Covering greasy side chains without stranding the polar groups between them was the chemical problem at this site. The target, a cyclic nucleotide-binding domain-containing protein from the bacterial candidate phyla, presented strands and loops on which aromatic rings, methionines and a proline lay among amide and acidic groups. The binder was an 83-residue miniprotein. Every statement about binding below is a prediction drawn from a modelled interface, and neither structures nor outcomes were measured.

Target sequence: MNLLLTILKTVPFFQSLTEEQHLSIIEHIMMQYFPAHYKLFEKGVLGSAMYIIKSGVVRIYDEKGDLANLGEGDFFGEMALIESEPRNAGAETLSDCEIFVLNKEDFAALMQKSPPIAQKVEEAYRARKAQNQSNAA

Starting binder: QPMTKADHLEHFIRWAEEQGPEVSFPPPPENESPPPDPDTPAGAIKALINFYYDLVVNKGVKDPEEARQAVLAKAREFRDAAQ

Predicted structure:
């Protein structure tokens, strides 16, 4: 039995997928371990990956302060990949974390192969974009 | 009390012991943040990830269990040195 496949089935982000879709995704996704206080990216840097949290807490922040704390099942870093723009916020772990990392090419493939995942990402993107526009005033 | 460097390495070791040979330690995406200070827990974990990458890519270790056990051995060395 593939351990990564077993783990993916427990993560809420991936739970709506068929078995075939899970098998396809394990070719594109890697789980990494990050200790607490690991700076994943800074605002203004070109983005090359999306992150999906299996366990732990990640702080999203900018020069004004904390924007969000994200936990198990949450994802982030999608806006820079969708917009092809620099990161609009920084990301740092607050705890030891297990995080799936999906590079830009594999993100694009996942969005094409899995309509349910694409819908989840697009909904979050629209909501976060609307909130960023509201906060920029 | 904040976790020490040794505590973070112990958490990494326990995590890696629980993983099967199919789980890898890919390097984080390049250059999205400054490299961590090597004297910190983040720096130690990055060094272990780089060690894994060197084994698989540069030294050509094909057996995932061999690579995983080598990383675990190195992590235990780092933990013991940090205590």
């Amino acid at each position: 039995m593939n351990l990564l496949l077993t783990i993916l089935k427990t993560v809420p982000f991936f739970q709506s997928l068929t078995e075939e879709q899970h098998l396809s995704i394990i070719e594109h996704i890697m789980m990494q371990y990050f200790p607490a206080h690991y700076k994943l990216f800074e605002k203004g840097v070109l983005g090359s990956a999306m992150y999906i949290i299996k366990s732990g807490v990640v702080r999203i922040y900018d020069e004004k302060g904390d924007l969000a704390n994200l936990g198990e099942g949450d994802f982030f870093g999608e806006m820079a990949l969708i917009e092809s723009e620099p990161r609009n916020a920084g990301a740092e772990t607050l705890s030891d974390c297990e995080i799936f990392v999906l590079n830009k090419e594999d993100f694009a493939a996942l969005m094409q192969k899995s309509p349910p995942i694409a819908q989840k990402v697009e909904e979050a993107y629209r909501a976060r974009k609307a909130q960023n526009q509201s906060n920029a005033a | 009390q904040p976790m020490t460097k040794a505590d973070h390495l112990e958490h990494f070791i326990r995590w890696a012991e629980e993983q099967g040979p199919e789980v890898s330690f890919p390097p984080p995406p390049e250059n999205e943040s400054p490299p961590p200070d090597p004297d910190t827990p983040a720096g130690a974990i990055k060094a272990l990830i780089n060690f894994y990458y060197d084994l698989v890519v540069n030294k050509g270790v094909k057996d995932p269990e061999e690579a995983r056990q080598a990383v675990l051995a190195k992590a235990r060395e780092f933990r013991d040195a940090a205590q």

Each trial was compared with the reference, the best design up to that point. Edited residues always belong to the binder.

Trial 1 made the loop edits Pro27Ile/Pro29Val. Pro27 had formed a backbone hydrogen bond to target Gln32, and Pro29 had rested on target Ala49 and Val101. The predicted verdict was neutral, and the starting design remained the reference. The variant could not be placed reliably, so the tie went unexplained.

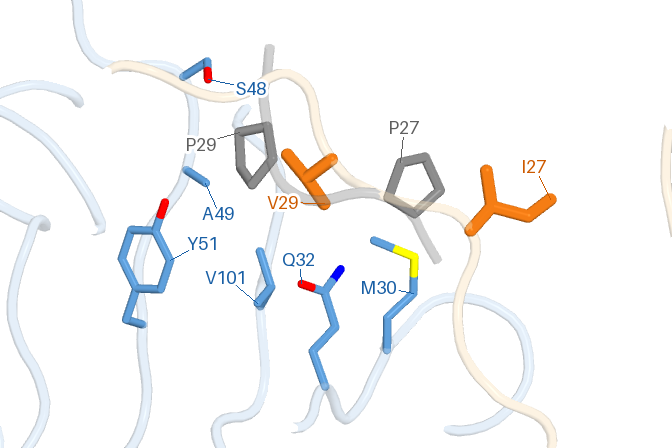
Pro27Ile/Pro29Val near target Gln32, Ala49 and Val101, with old side chains gray, new ones orange and target residues blue. Only one of the repeated predictions is pictured each time, with dashes for its possible hydrogen bonds; the text follows the consensus of the predictions, so the two can differ.

Trial 2 was His11Trp/Glu32Ser. His11, in the first helix, had hydrogen-bonded to target Asp96. Glu32, in the loop, had lain against target Phe41, Val45 and Gly47, hydrogen-bonded to Glu42 and Ser48, and formed a salt bridge with Arg87. Where these edits were made, predicted affinity slipped. No dependable pose emerged, but serine was probably too short, and lacked the charge, to replace the glutamate.

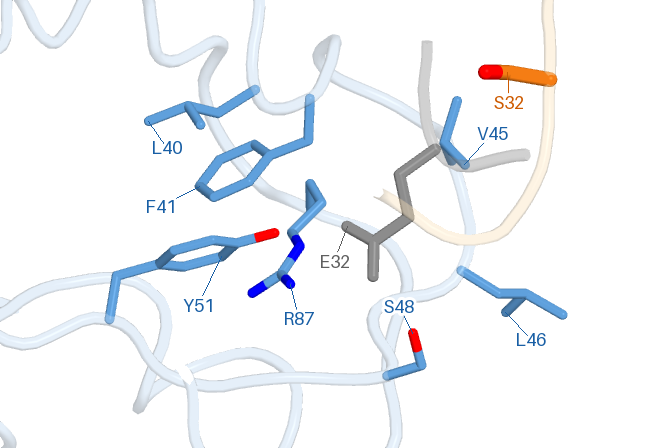
Glu32Ser overlaid on the reference pose, near target Phe41, Ser48 and Arg87.

Trial 3 put Gln19Glu in the first helix, where glutamine had only grazed target Leu3, Ile7, Met31 and Glu98. With it in place, the binder was predicted to match the reference, and the edit was not kept. The new carboxylate sat near target Glu98, while binder Glu22 and Glu32 lost some contacts. Any repulsion was apparently mild at this peripheral position.

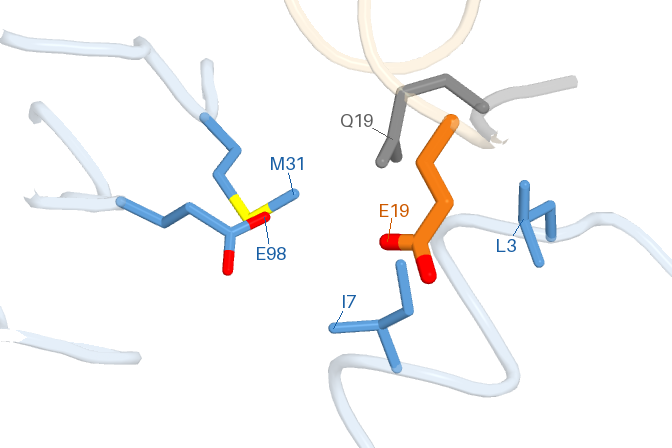
Gln19Glu beside target Leu3, Ile7, Met31 and Glu98.

Trial 4 combined Val23Thr/Glu32Gln/Ser33Glu/Pro41Leu. Besides Glu32, with its salt bridge, this replaced Ser33, which had hydrogen-bonded to the backbone of target Lys39, and Val23 and Pro41, which had brushed target Met31 and Pro35 respectively. Predicted binding moved downward. The pose was uncertain, and losing the charge that paired with target Arg87 was only one possible cause.

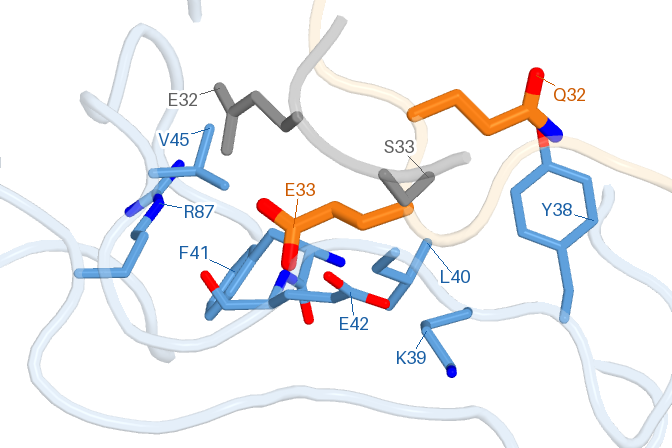
Glu32Gln/Ser33Glu overlaid on the reference pose, near target Lys39, Glu42 and Arg87.

Trial 5 was Pro26Ser/Pro29Thr. Pro26 had lain on target Met30 and Gln32, with a backbone hydrogen bond to the latter, and Pro29 on target Ala49 and Val101. The computed verdict was neutral, and the reference stood. Although the pose was unresolved, this second tie suggested that proline was not essential at position 29.

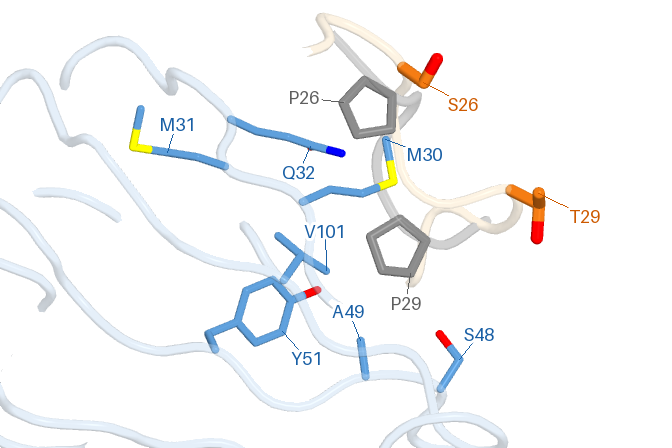
Pro26Ser/Pro29Thr near target Met30, Gln32, Ala49 and Val101.

Trial 6 introduced Pro28Ala/Pro41Ala. The loop's Pro28 had leaned on target Phe34, and Pro41, in the second helix, had skimmed target Pro35. Predicted affinity was preserved, and the edits were not carried forward. Both alanines kept those contacts, and binder His11 gained a hydrogen bond to target Tyr33 and closer packing on Asp96. A methyl group seemed sufficient at both positions.

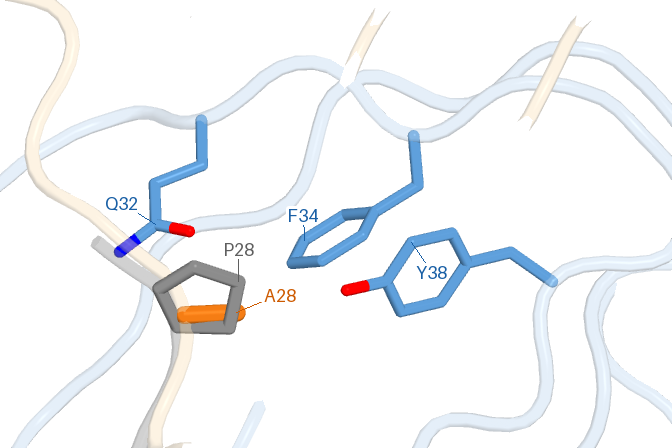
Pro28Ala beside target Gln32, Phe34 and Tyr38.

Trial 7 was His11Tyr/Gln19Val/Gly20Trp/Ile49Leu. His11 had bonded to target Asp96, Gln19 and Gly20 had made glancing contacts around target Leu3, and Ile49 had no steady partner. With these edits, the binder was expected to underperform the reference. No reliable pose was found. The larger rings at positions 11 and 20 may have been hard to accommodate.

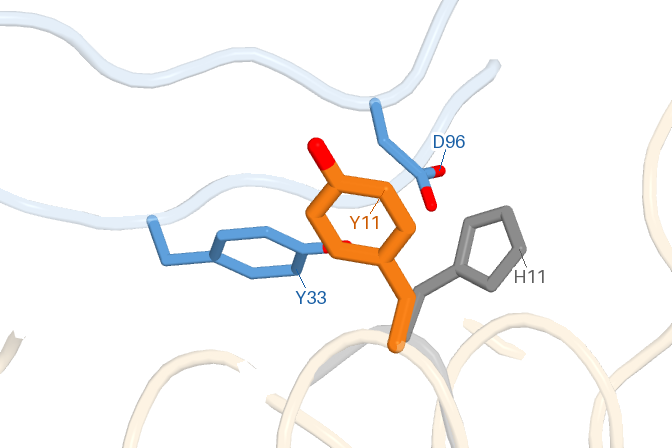
His11Tyr overlaid on the reference pose, near target Tyr33 and Asp96.

Trial 8 made Phe12Ile/Glu22Arg/Glu32Lys/Pro41Lys. Phe12 had packed against target Tyr33, Glu22 had touched target Asn2, Glu32 had paired with target Arg87, and Pro41 had been marginal. The predicted direction was downward. Without a settled pose the cause stayed open, though a lysine facing Arg87 would have turned attraction into repulsion.

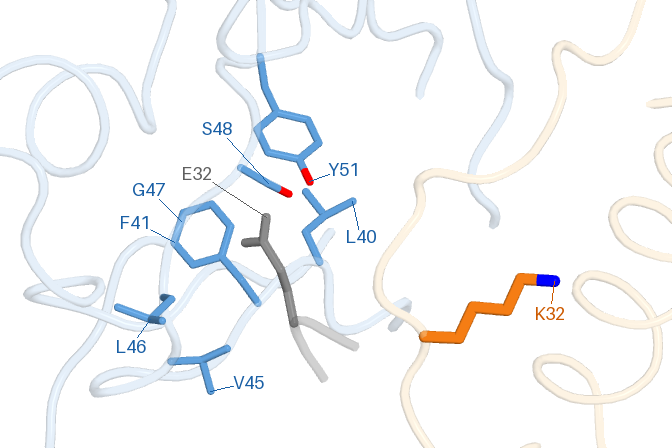
Glu32Lys overlaid on the reference pose, near target Phe41, Val45 and Ser48.

Trial 9 paired Phe12Leu/Ser33Glu, replacing the ring on target Tyr33 and the serine bonded to the backbone of target Lys39. The modelled verdict was a loss, with no trustworthy pose. Leucine may have covered the tyrosine less well than a flat ring, or glutamate may have failed to replace the serine's hydrogen bond.

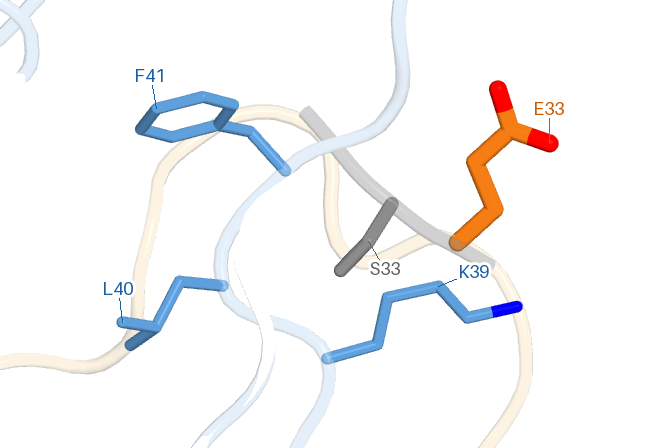
Ser33Glu overlaid on the reference pose, near target Lys39, Leu40 and Phe41.

Trial 10 was Phe12Ile/Ala42Phe. Phe12 had met target Tyr33, and Ala42, in the second helix, had sat against target Tyr38. Predicted affinity fell, and the binder's placement was unclear. The pair plausibly removed a useful ring at one spot and crowded another.

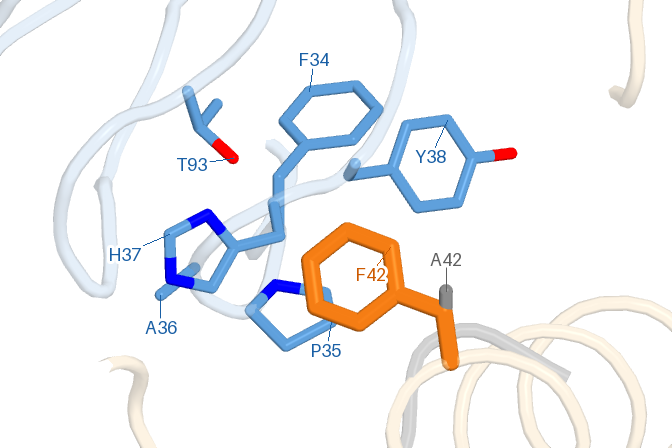
Ala42Phe overlaid on the reference pose, near target Pro35, Ala36 and Tyr38.

Trial 11 made His11Pro/Ile45Leu, changing the partners of target Asp96 and Pro35 respectively. The variant was predicted to trail the reference and had no well-defined pose. Proline lacks a backbone NH and may have distorted the first helix, although the leucine could also have contributed.

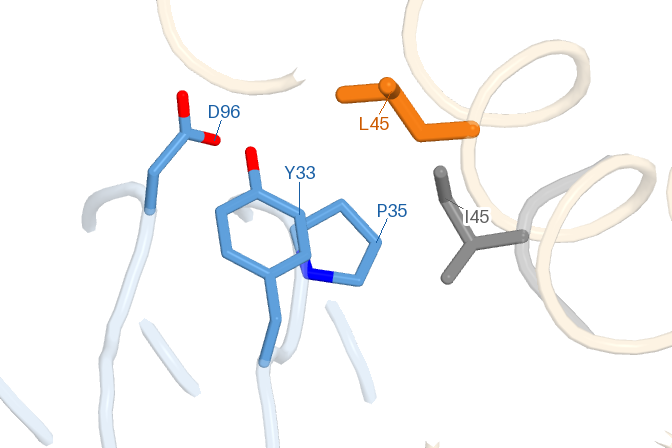
Ile45Leu near target Tyr33, Pro35 and Asp96.

Trial 12 was His8Leu alone. This first-helix histidine had packed on target Ala36 and hydrogen-bonded to Asp96. Computed binding went down. The pose was unresolved, but here the loss belonged to a single edit. Leucine's side chain cannot donate a hydrogen bond, so it probably left the aspartate short of a partner.

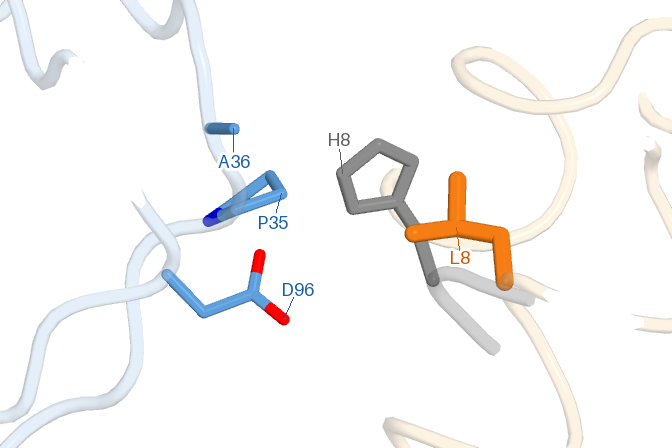
His8Leu near target Pro35, Ala36 and Asp96.

Trial 13 combined Phe12Leu/Ile45Gly, at the residues covering target Tyr33 and Pro35. The predicted verdict was a loss, again without a firm pose. Both edits probably reduced nonpolar contact, and glycine may also have loosened the second helix.

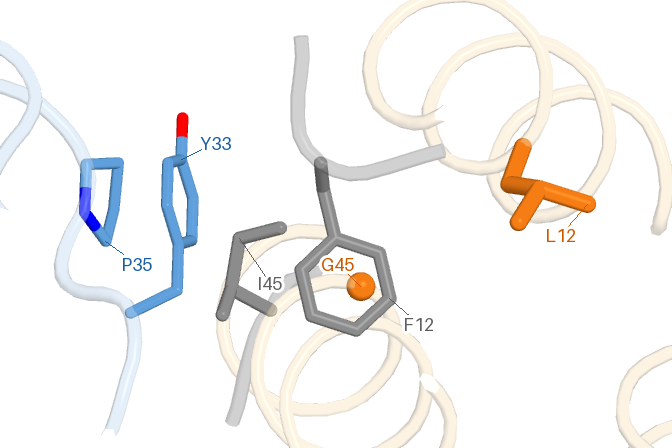
Phe12Leu/Ile45Gly near target Tyr33 and Pro35.

Trial 14 was His11Arg/Ile49Met. His11 had hydrogen-bonded to target Asp96, while Ile49, in the second helix, had made no consistent contact. Where these edits were made, predicted affinity climbed, and the variant became the reference. Arg11 lay against target Asp96 and formed a salt bridge with it, and Met49 reached target Phe34. Binder Trp15 and Ser33 added contacts with target Gln32 and Phe41 respectively, while binder Glu32 left target Gly47. Charge pairing was a plausible reason, but the two edits' shares were not separated.

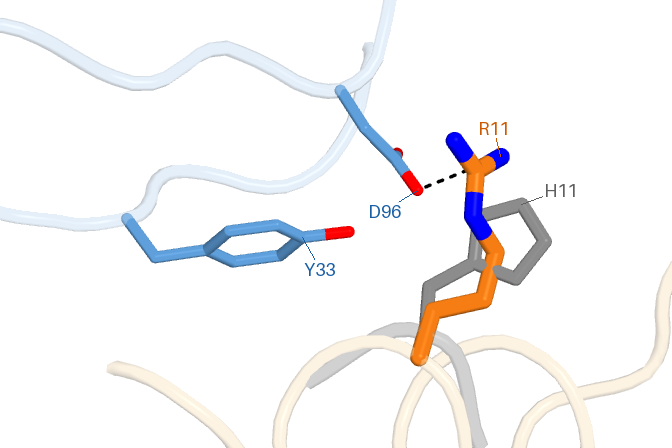
His11Arg beside target Tyr33 and Asp96.

Trial 15 made Arg11Tyr/Glu18Tyr/Pro29Tyr/Lys46Gln. Arg11 had held that salt bridge, Pro29 had rested on target Val101, and Glu18 and Lys46 had grazed target Leu3 and Tyr38 respectively. The binder was predicted to fall far short of the reference. No credible pose emerged. Losing the ion pair while adding three bulky rings might have accounted for the drop.

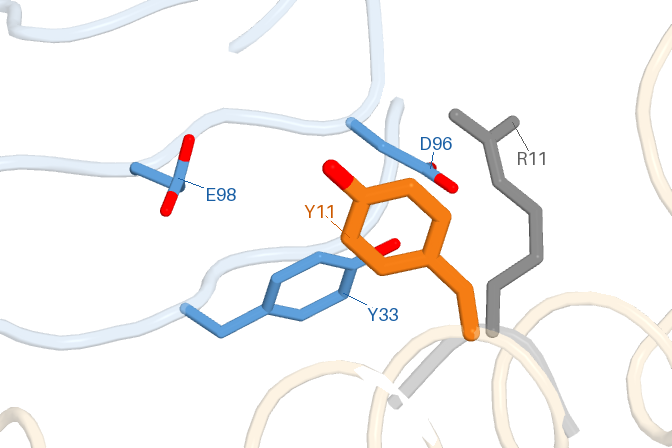
Arg11Tyr overlaid on the reference pose, near target Tyr33, Asp96 and Glu98.

Trial 16 was Asp7Glu/Trp15Phe/Asn31Asp/Ala47Leu. Only Trp15, in the first helix, had steady contacts, covering target Met31, Gln32, Tyr33 and Glu98 and hydrogen-bonding to Glu98. The predicted direction was upward, and all four edits entered the reference. Phe15 covered the same residues without the hydrogen bond, and the other three still had no steady partners.

The pose also shifted. Binder Ser24 gained a hydrogen bond to target Gln32, Phe25 met target Tyr33, and Pro26 moved from target Met30 to Phe34. Binder Arg11 lost its salt bridge, and Glu22 left target Asn2. The smaller ring may have let the binder settle differently against the strand, though no variant isolated it.

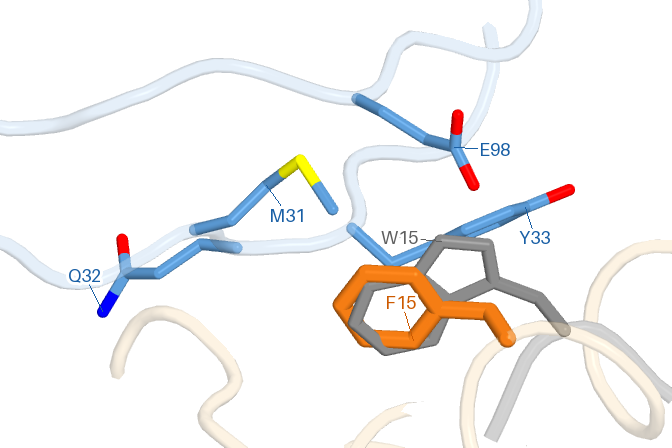
Trp15Phe beside target Met31, Gln32, Tyr33 and Glu98.

Trial 17 made the reversion Met49Ile. In the shifted pose, Met49 had lain on target Pro35. The predicted verdict was a large gain, and the edit was kept. Ile49 touched the same proline, so the contacts alone did not explain the gain. A stiffer, branched side chain may have suited the new pose, since the same isoleucine had lacked a steady partner in the starting one.

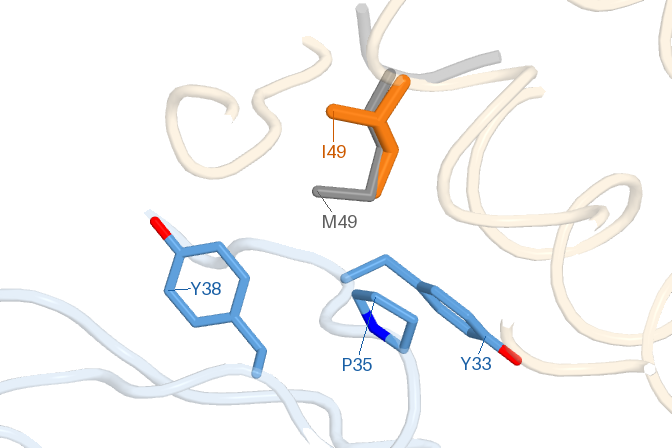
Met49Ile beside target Tyr33, Pro35 and Tyr38.

That design was the best overall. It carried Asp7Glu/His11Arg/Trp15Phe/Asn31Asp/Ala47Leu, had a confidently modelled interface, and was predicted to bind far better than the start.

Final binder: QPMTKAEHLERFIRFAEEQGPEVSFPPPPEDESPPPDPDTPAGAIKLLINFYYDLVVNKGVKDPEEARQAVLAKAREFRDAAQ

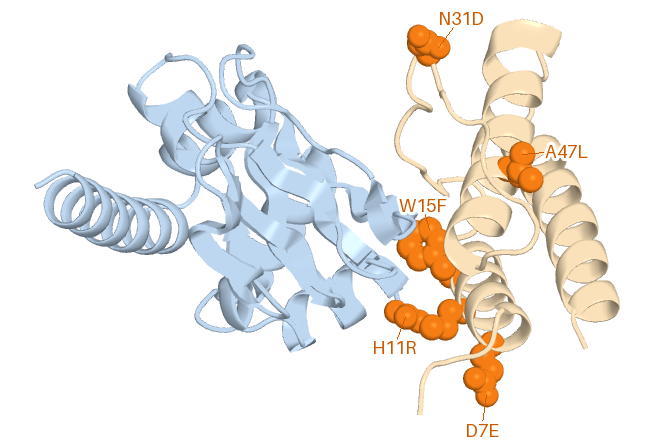
The final complex, with the target pale blue, the binder pale orange and side chains that differ from the start as orange spheres.

The predictions favored a binder built around the target's stretch from Met31 to Tyr38. Target Tyr33 was covered by the binder's Phe12, Phe15, Phe25, Ile45 and Arg11, which finished on this ring with no salt bridge. Target Pro35 took aliphatic packing from binder Ile45, Lys46 and Ile49, with isoleucine much preferred to methionine at 49 in this pose. Binder Pro26 lay across target Gln32, Phe34 and Tyr38, and the small Ala42 met target Ala36.

The polar groups called for hydrogen-bonding partners: binder His8 for target Asp96, Ser24 and the Phe25 backbone for target Gln32, and the Pro27 backbone for target Tyr38. The early network around binder Glu32 was absent from the final interface.

The clearest thing to avoid was leucine in place of the donor at binder position 8. The predictions also disfavored designs with an aliphatic residue at 12, tryptophan, tyrosine or proline at 11, phenylalanine at 42, or leucine or glycine at 45, although each of these appeared only alongside other edits.